Designing a minibinder against a response regulator receiver protein

The starting design is a 69-residue minibinder, modelled with its three-stranded sheet and flanking helices against a response regulator receiver protein from Thermobaculum terrenum. Structures and outcomes here all come from computation, and none has been confirmed by experiment.

Target: MTWSKAGSPRYHNILIVEDEAPFRKILARNLSKHGLRVLEADTVAAALRTIESENPDLLLLDIHLPDDTGWELLRVLQRRGVEIPTIVVTAVRVPEARRREFQPLAMLIKPFPLDALLHHILGEEVSNG

Starting design: DEERIELIKDVFSEYFNLSRDEIRAYRYEDDDEEAYEVYGKNIETGELNLFIITPKQFKVLLKKVLERQ

Predicted starting complex, target first:
């Protein structure tokens, strides 16, 4: 596959919000191999600071964080009028009410195949199975 | 540690329908925390998948597999 300036990826500056460092670092390494700029935060507070300073175009957001839930991060962004597409990454199924409230691009249940995530980031169609 | 790796392969094979003998799993450690990179080939599609799993997440996955039986 030859690299193309015209096509991909759909998102370029990814913020991973995840408190388990080995998971976060392995994920970041794999995304970086695809030419993406990858930012990391391990708390809600750190994520908010990084969003303000680096302006990522996509969030990979774990719901269970040490200082608050990932839902609270999204709620803060809503109150501030900040819109960033978000892929929720979680170990458990979430209620439909949360999906309706925050309308994430996708919800991925851990463990998930990395290709499922890459299809959302790089813009490849997933419906053609 | 080898015992954990073999259990991970068994669980991933069952849960994700991966070809058991083609699963590869590698341990990564950072500041006394660990995770596993699991590569497996889906039996139906033939596609090589990469998964990342922590011990905490693995406990959840193992419980789900055991509850299926």

The binder's first two strands cover the target helix carrying Pro22 and Ile26. Its third strand runs beside target Pro111 to Leu114, and both its helices reach Pro111. Each trial mutates the reference, meaning the best binder so far.

Trial 1 changes Glu33 to Ser and Glu37 to Asp. Glu33 hydrogen-bonds to the target's Ala21 backbone and touches Pro22; Glu37 meets target Ile26 and forms a salt bridge with Arg29. Does the binder become less sticky?

Prediction: Yes, much less. No reliable placement emerges. Shorter side chains may fall short of their partners, though neither mutation is tested alone.

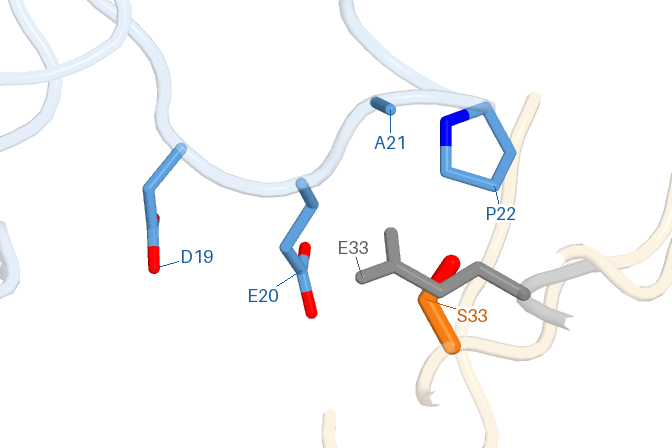
Glu33 to Ser near target Ala21 and Pro22, with the old side chain gray, the new one orange and target residues blue. Dashes in these pictures mark polar contacts in a single prediction; the text goes by what most predictions agree on, which may be fewer bonds.

Trial 2 changes Phe16 to Tyr in the first helix, where it rests on target Pro111. Is this variant worse at binding than the reference?

Prediction: Yes, it is worse. Its position becomes uncertain; perhaps the added hydroxyl suits this nonpolar contact poorly.

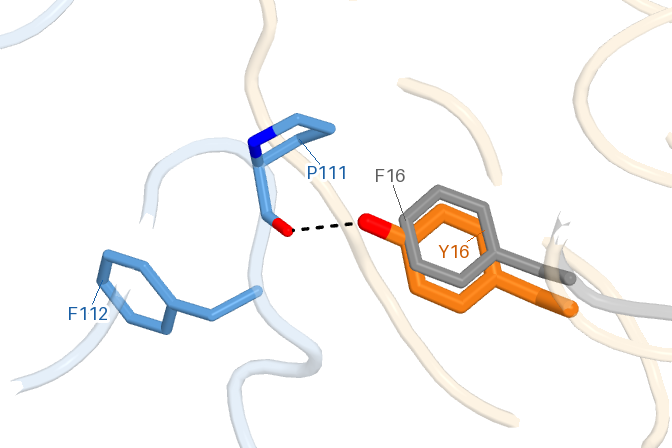
Phe16 to Tyr beside target Pro111 and Phe112.

Trial 3 changes Asn49 to Tyr on the third strand, against target Pro113. What does that do to affinity?

Prediction: It reduces it. The model cannot settle on an arrangement, and the ring may be too bulky here.

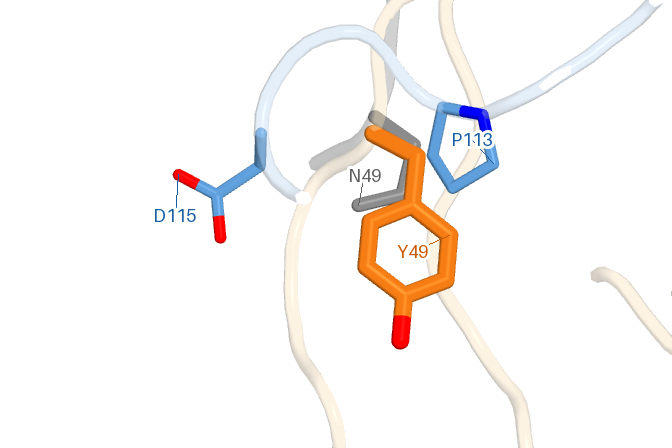
Asn49 to Tyr beside target Pro113 and Asp115.

Trial 4 changes Ala35 to Ser on the second strand, against target Pro22. What is the binding outcome?

Prediction: A large reduction, with no dependable docking. A hydroxyl is probably unwelcome in a snug, nonpolar spot.

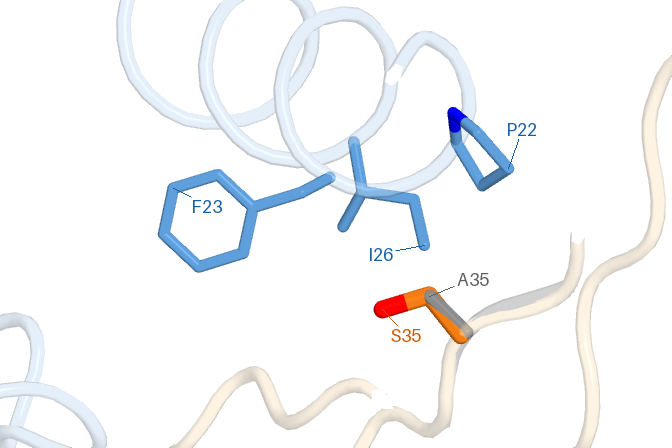
Ala35 to Ser near target Pro22, Phe23 and Ile26.

Trial 5 changes Leu50 to Ile. Leu50 touches target Leu114, and their backbones share a hydrogen bond. Does the binder lose stickiness?

Prediction: No, it becomes stickier, and this variant becomes the reference. Both contacts persist. Binder Asp30 now reaches target Pro22 and binder Glu37 bonds to target Asn30, while binder Phe51 loses target Pro111 and binder Gln57 loses its bond to target Glu20. Isoleucine favors strands and may steady this one.

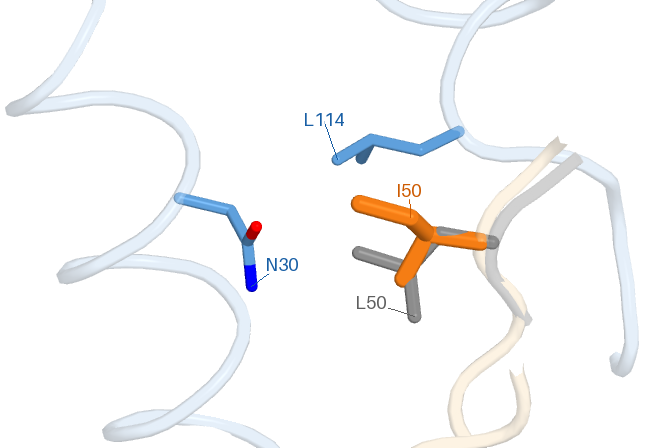
Leu50 to Ile beside target Asn30 and Leu114.

Trial 6 changes Asn49 to Glu and Lys56 to Arg. Asn49 touches target Pro113, while Lys56, in the second helix, has no lasting partner. Does this bind worse than the reference?

Prediction: Yes, worse. Glu49 makes no consistent contact, and Arg56 only grazes target Glu20. Glutamate may be too long for this site, but the two effects are not separated.

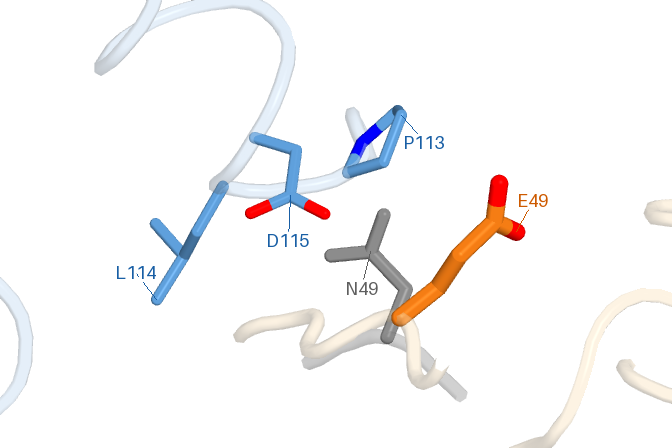
Asn49 to Glu near target Pro113, Leu114 and Asp115.

Trial 7 changes Asn49 to Phe, again at target Pro113. How does affinity respond?

Prediction: It falls. Phe49 still touches Pro113, and binder Phe51 and Ile52 gain target Pro111 and Leu114 respectively. These contacts do not explain the decline.

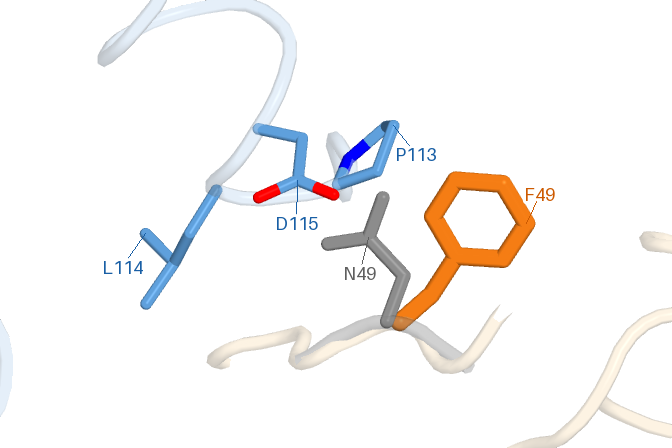
Asn49 to Phe near target Pro113, Leu114 and Asp115.

Trial 8 changes Ala35 to Leu, facing target Pro22. What is the outcome for binding?

Prediction: A large reduction, and the binder's placement is unresolved. With serine also faring badly, the site seems to need something both small and nonpolar.

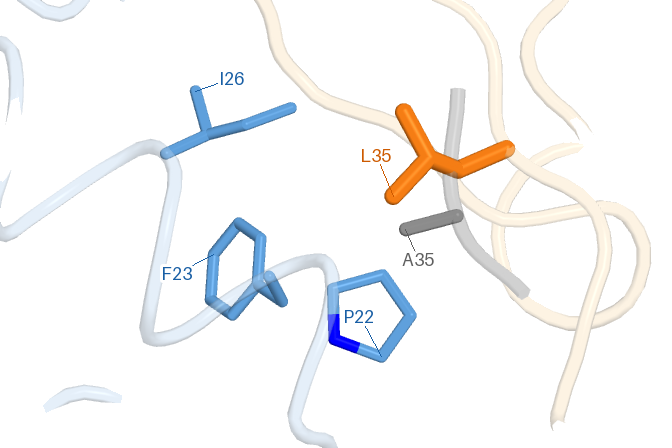
Ala35 to Leu near target Pro22, Phe23 and Ile26.

Trial 9 changes Glu33 to Phe and Val60 to Met. Glu33 bonds to the target's Ala21 backbone and touches Pro22; Val60, in the second helix, makes no regular contact. Is the binder less sticky?

Prediction: Yes, less sticky. Phe33 lies against target Pro22 and Ile26, and Met60 reaches target Ala91. The backbone bond disappears, however, and binder Phe12 and Asp30 lose contacts. The new nonpolar contacts apparently do not compensate.

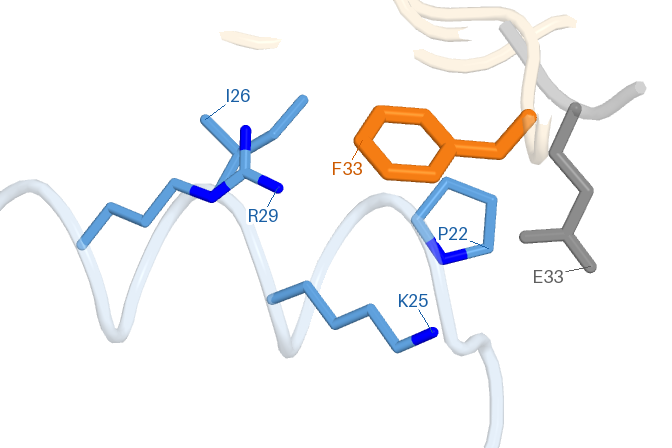
Glu33 to Phe near target Pro22 and Ile26, with the old binder laid onto the new pose.

Trial 10 changes Asn49 to Leu and Phe51 to Tyr. On the third strand, Asn49 touches target Pro113, and Phe51 touches target Phe112 and Pro113. Is this a poorer binder than the reference?

Prediction: Yes, poorer. Those contacts survive and Tyr51 adds target Pro111, so the contacts offer no clear explanation, and neither mutation can be singled out.

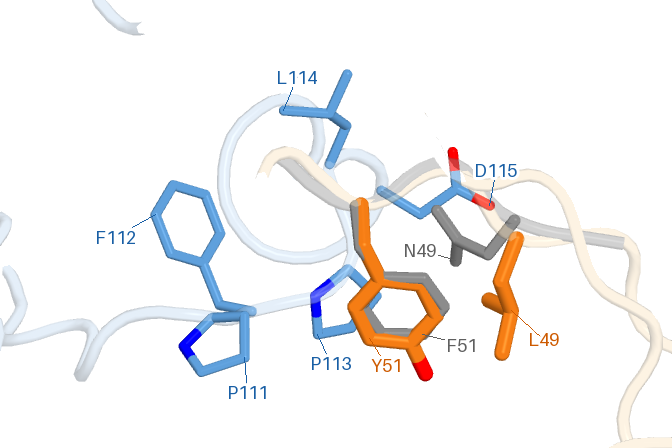
Phe51 to Tyr and Asn49 to Leu along target Pro111 to Asp115.

Trial 11 changes Asp30 to Ala on the first strand. Asp30 touches target Pro22 and forms a salt bridge with Lys25. What happens to affinity?

Prediction: It rises greatly, and the mutation is carried forward. Ala30 nestles against target Ala21 and Pro22, binder Asp31 also reaches Ala21, and binder Tyr28 meets target Lys25. A methyl group probably suits this nonpolar patch well enough to outweigh an exposed salt bridge.

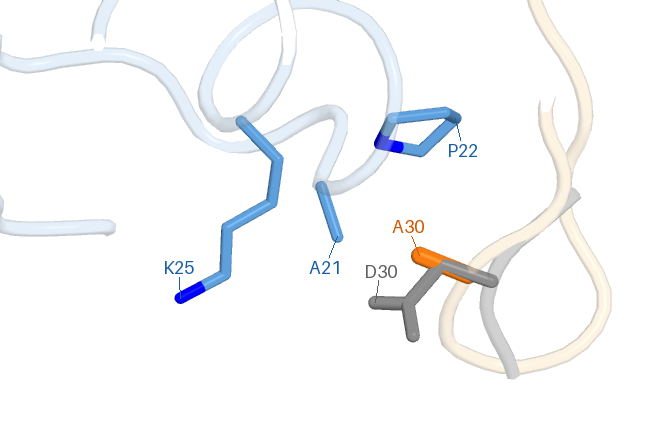
Asp30 to Ala beside target Ala21, Pro22 and Lys25.

Trial 12 changes Asn42 to Tyr and Asn49 to Asp. Asn42, on the second strand, has no stable target contact, while Asn49 touches target Pro113. What is the binding outcome?

Prediction: An improvement, and both mutations join the reference. Tyr42 just brushes target Pro113. Asp49 touches target Pro113 and Asp115 and hydrogen-bonds to the backbone of Leu114 and Asp115. Those bonds may outweigh repulsion between the aspartates, though this trial cannot divide the credit.

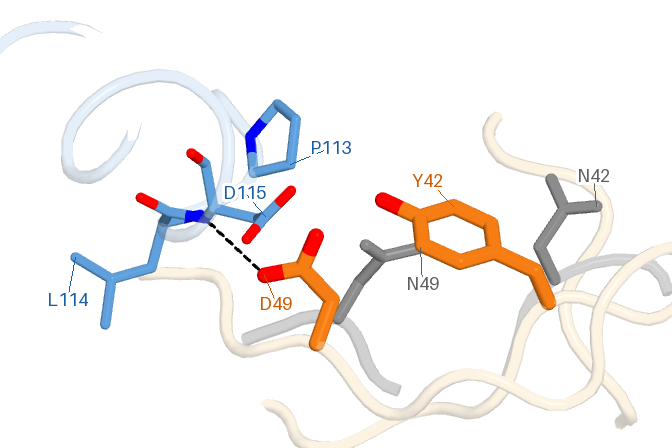
Asn49 to Asp and Asn42 to Tyr near target Pro113, Leu114 and Asp115.

Trial 13 changes Glu37 to Asn and Phe51 to Leu. Glu37 engages target Ile26, Arg29 and Asn30, and Phe51 lies against target Phe112 and Pro113. Does stickiness decrease?

Prediction: Yes, sharply. No trustworthy arrangement is found. Losing the charge, the aromatic ring or both could be responsible.

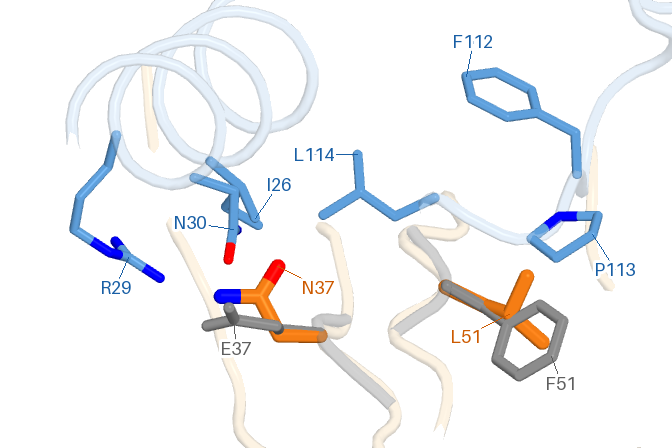
Phe51 to Leu and Glu37 to Asn near target Arg29, Phe112 and Pro113, with the variant laid onto the earlier design's pose.

Trial 14 changes Ala35 to Phe and Tyr39 to Glu, both on the second strand. Ala35 meets target Pro22, and Tyr39 skims target Lys33. Is binding worse than with the reference?

Prediction: Yes, far worse, with the docking left uncertain. Crowding at position 35 would fit the leucine result, although Glu39 may contribute.

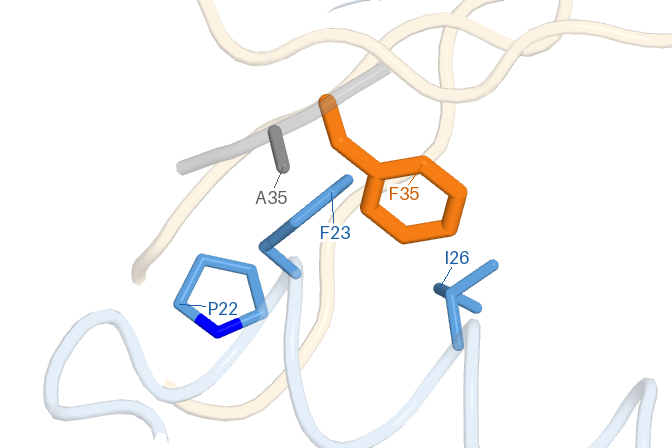
Ala35 to Phe near target Pro22, Phe23 and Ile26.

Trial 15 changes Phe16 to Leu and Glu37 to Trp. Phe16 rests on target Pro111, and Glu37 engages target Ile26, Arg29 and Asn30. What does this do to affinity?

Prediction: It reduces it greatly. Leu16 hardly reaches Pro111. Trp37 lies against target Ile26 and Leu114 but gives up the salt bridge and hydrogen bond, and binder residues 30, 31 and 33 lose target Ala21. Either mutation could drive the decline.

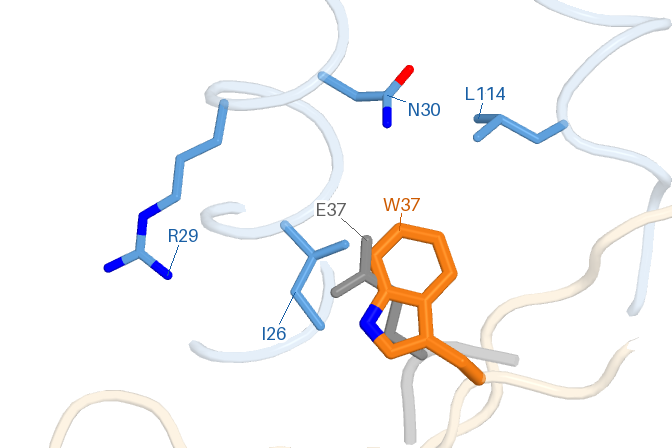
Glu37 to Trp among target Ile26, Arg29, Asn30 and Leu114.

Trial 16 changes Asp49 to Tyr. Asp49 touches target Pro113 and Asp115 and bonds to the Leu114 and Asp115 backbone. How does binding turn out?

Prediction: A large reduction. Tyr49 still touches Pro113 and Asp115, but the hydrogen bonds vanish, suggesting that they matter more than relief from the like charge.

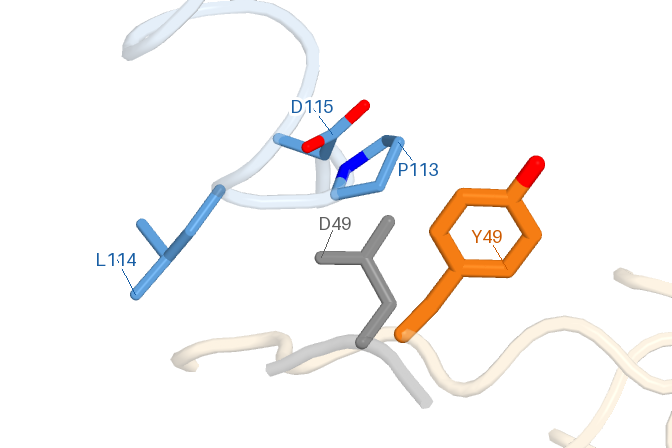
Asp49 to Tyr beside target Pro113, Leu114 and Asp115.

Trial 17 changes Asp49 to Met, replacing that same backbone-bonding residue. Does the binder become less sticky?

Prediction: Yes, much less. Met49 keeps only target Pro113, and binder Glu47 sits near the like-charged target Asp115. Again, the missing backbone bonds are the likely cause.

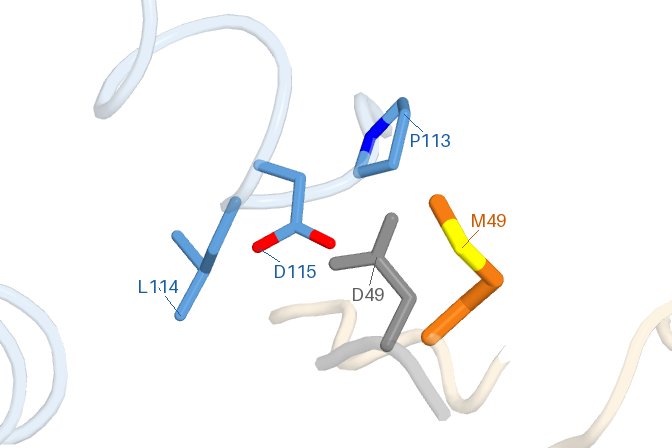
Asp49 to Met beside target Pro113, Leu114 and Asp115.

The best design comes from trial 12 and combines Asp30 to Ala, Asn42 to Tyr, Asn49 to Asp and Leu50 to Ile. Its interface is modelled with confidence, and it is predicted to bind far better than the start.

Final design: DEERIELIKDVFSEYFNLSRDEIRAYRYEADDEEAYEVYGKYIETGELDIFIITPKQFKVLLKKVLERQ

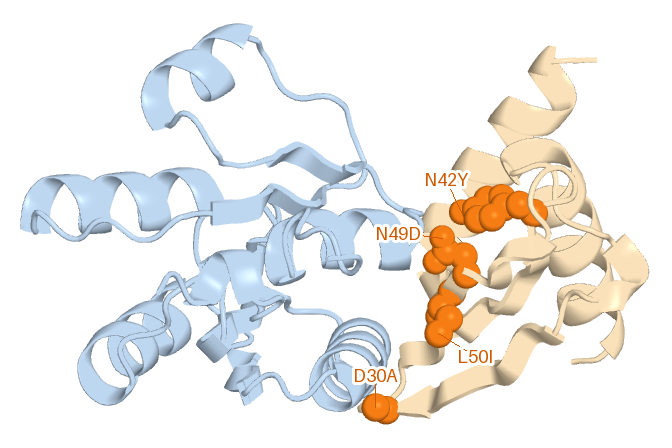
The whole final complex, with the target pale blue, the binder pale orange and side chains that differ from the start as orange spheres.

Around target Ala21 and Pro22, the predictions favor small, nonpolar alanines at binder positions 30 and 35. They also favor keeping Glu33 for the target's Ala21 backbone and Glu37 for target Arg29 and Asn30, though both were only replaced alongside other mutations.

Along target Pro111 to Asp115, they favor a short hydrogen-bond acceptor at binder position 49, with aspartate in the best design, isoleucine at 50, and phenylalanine at 16 and, less certainly, 51. Binder Ile52, never varied, covers target Phe23, Ile26 and Leu27, while the contribution of Tyr42 remains unknown.

The changes to avoid, by these predictions, are added bulk or polarity at 35, a hydroxyl on the ring at 16, long or hydrophobic side chains at 49, and trading hydrogen bonds to the target's backbone for extra nonpolar contact.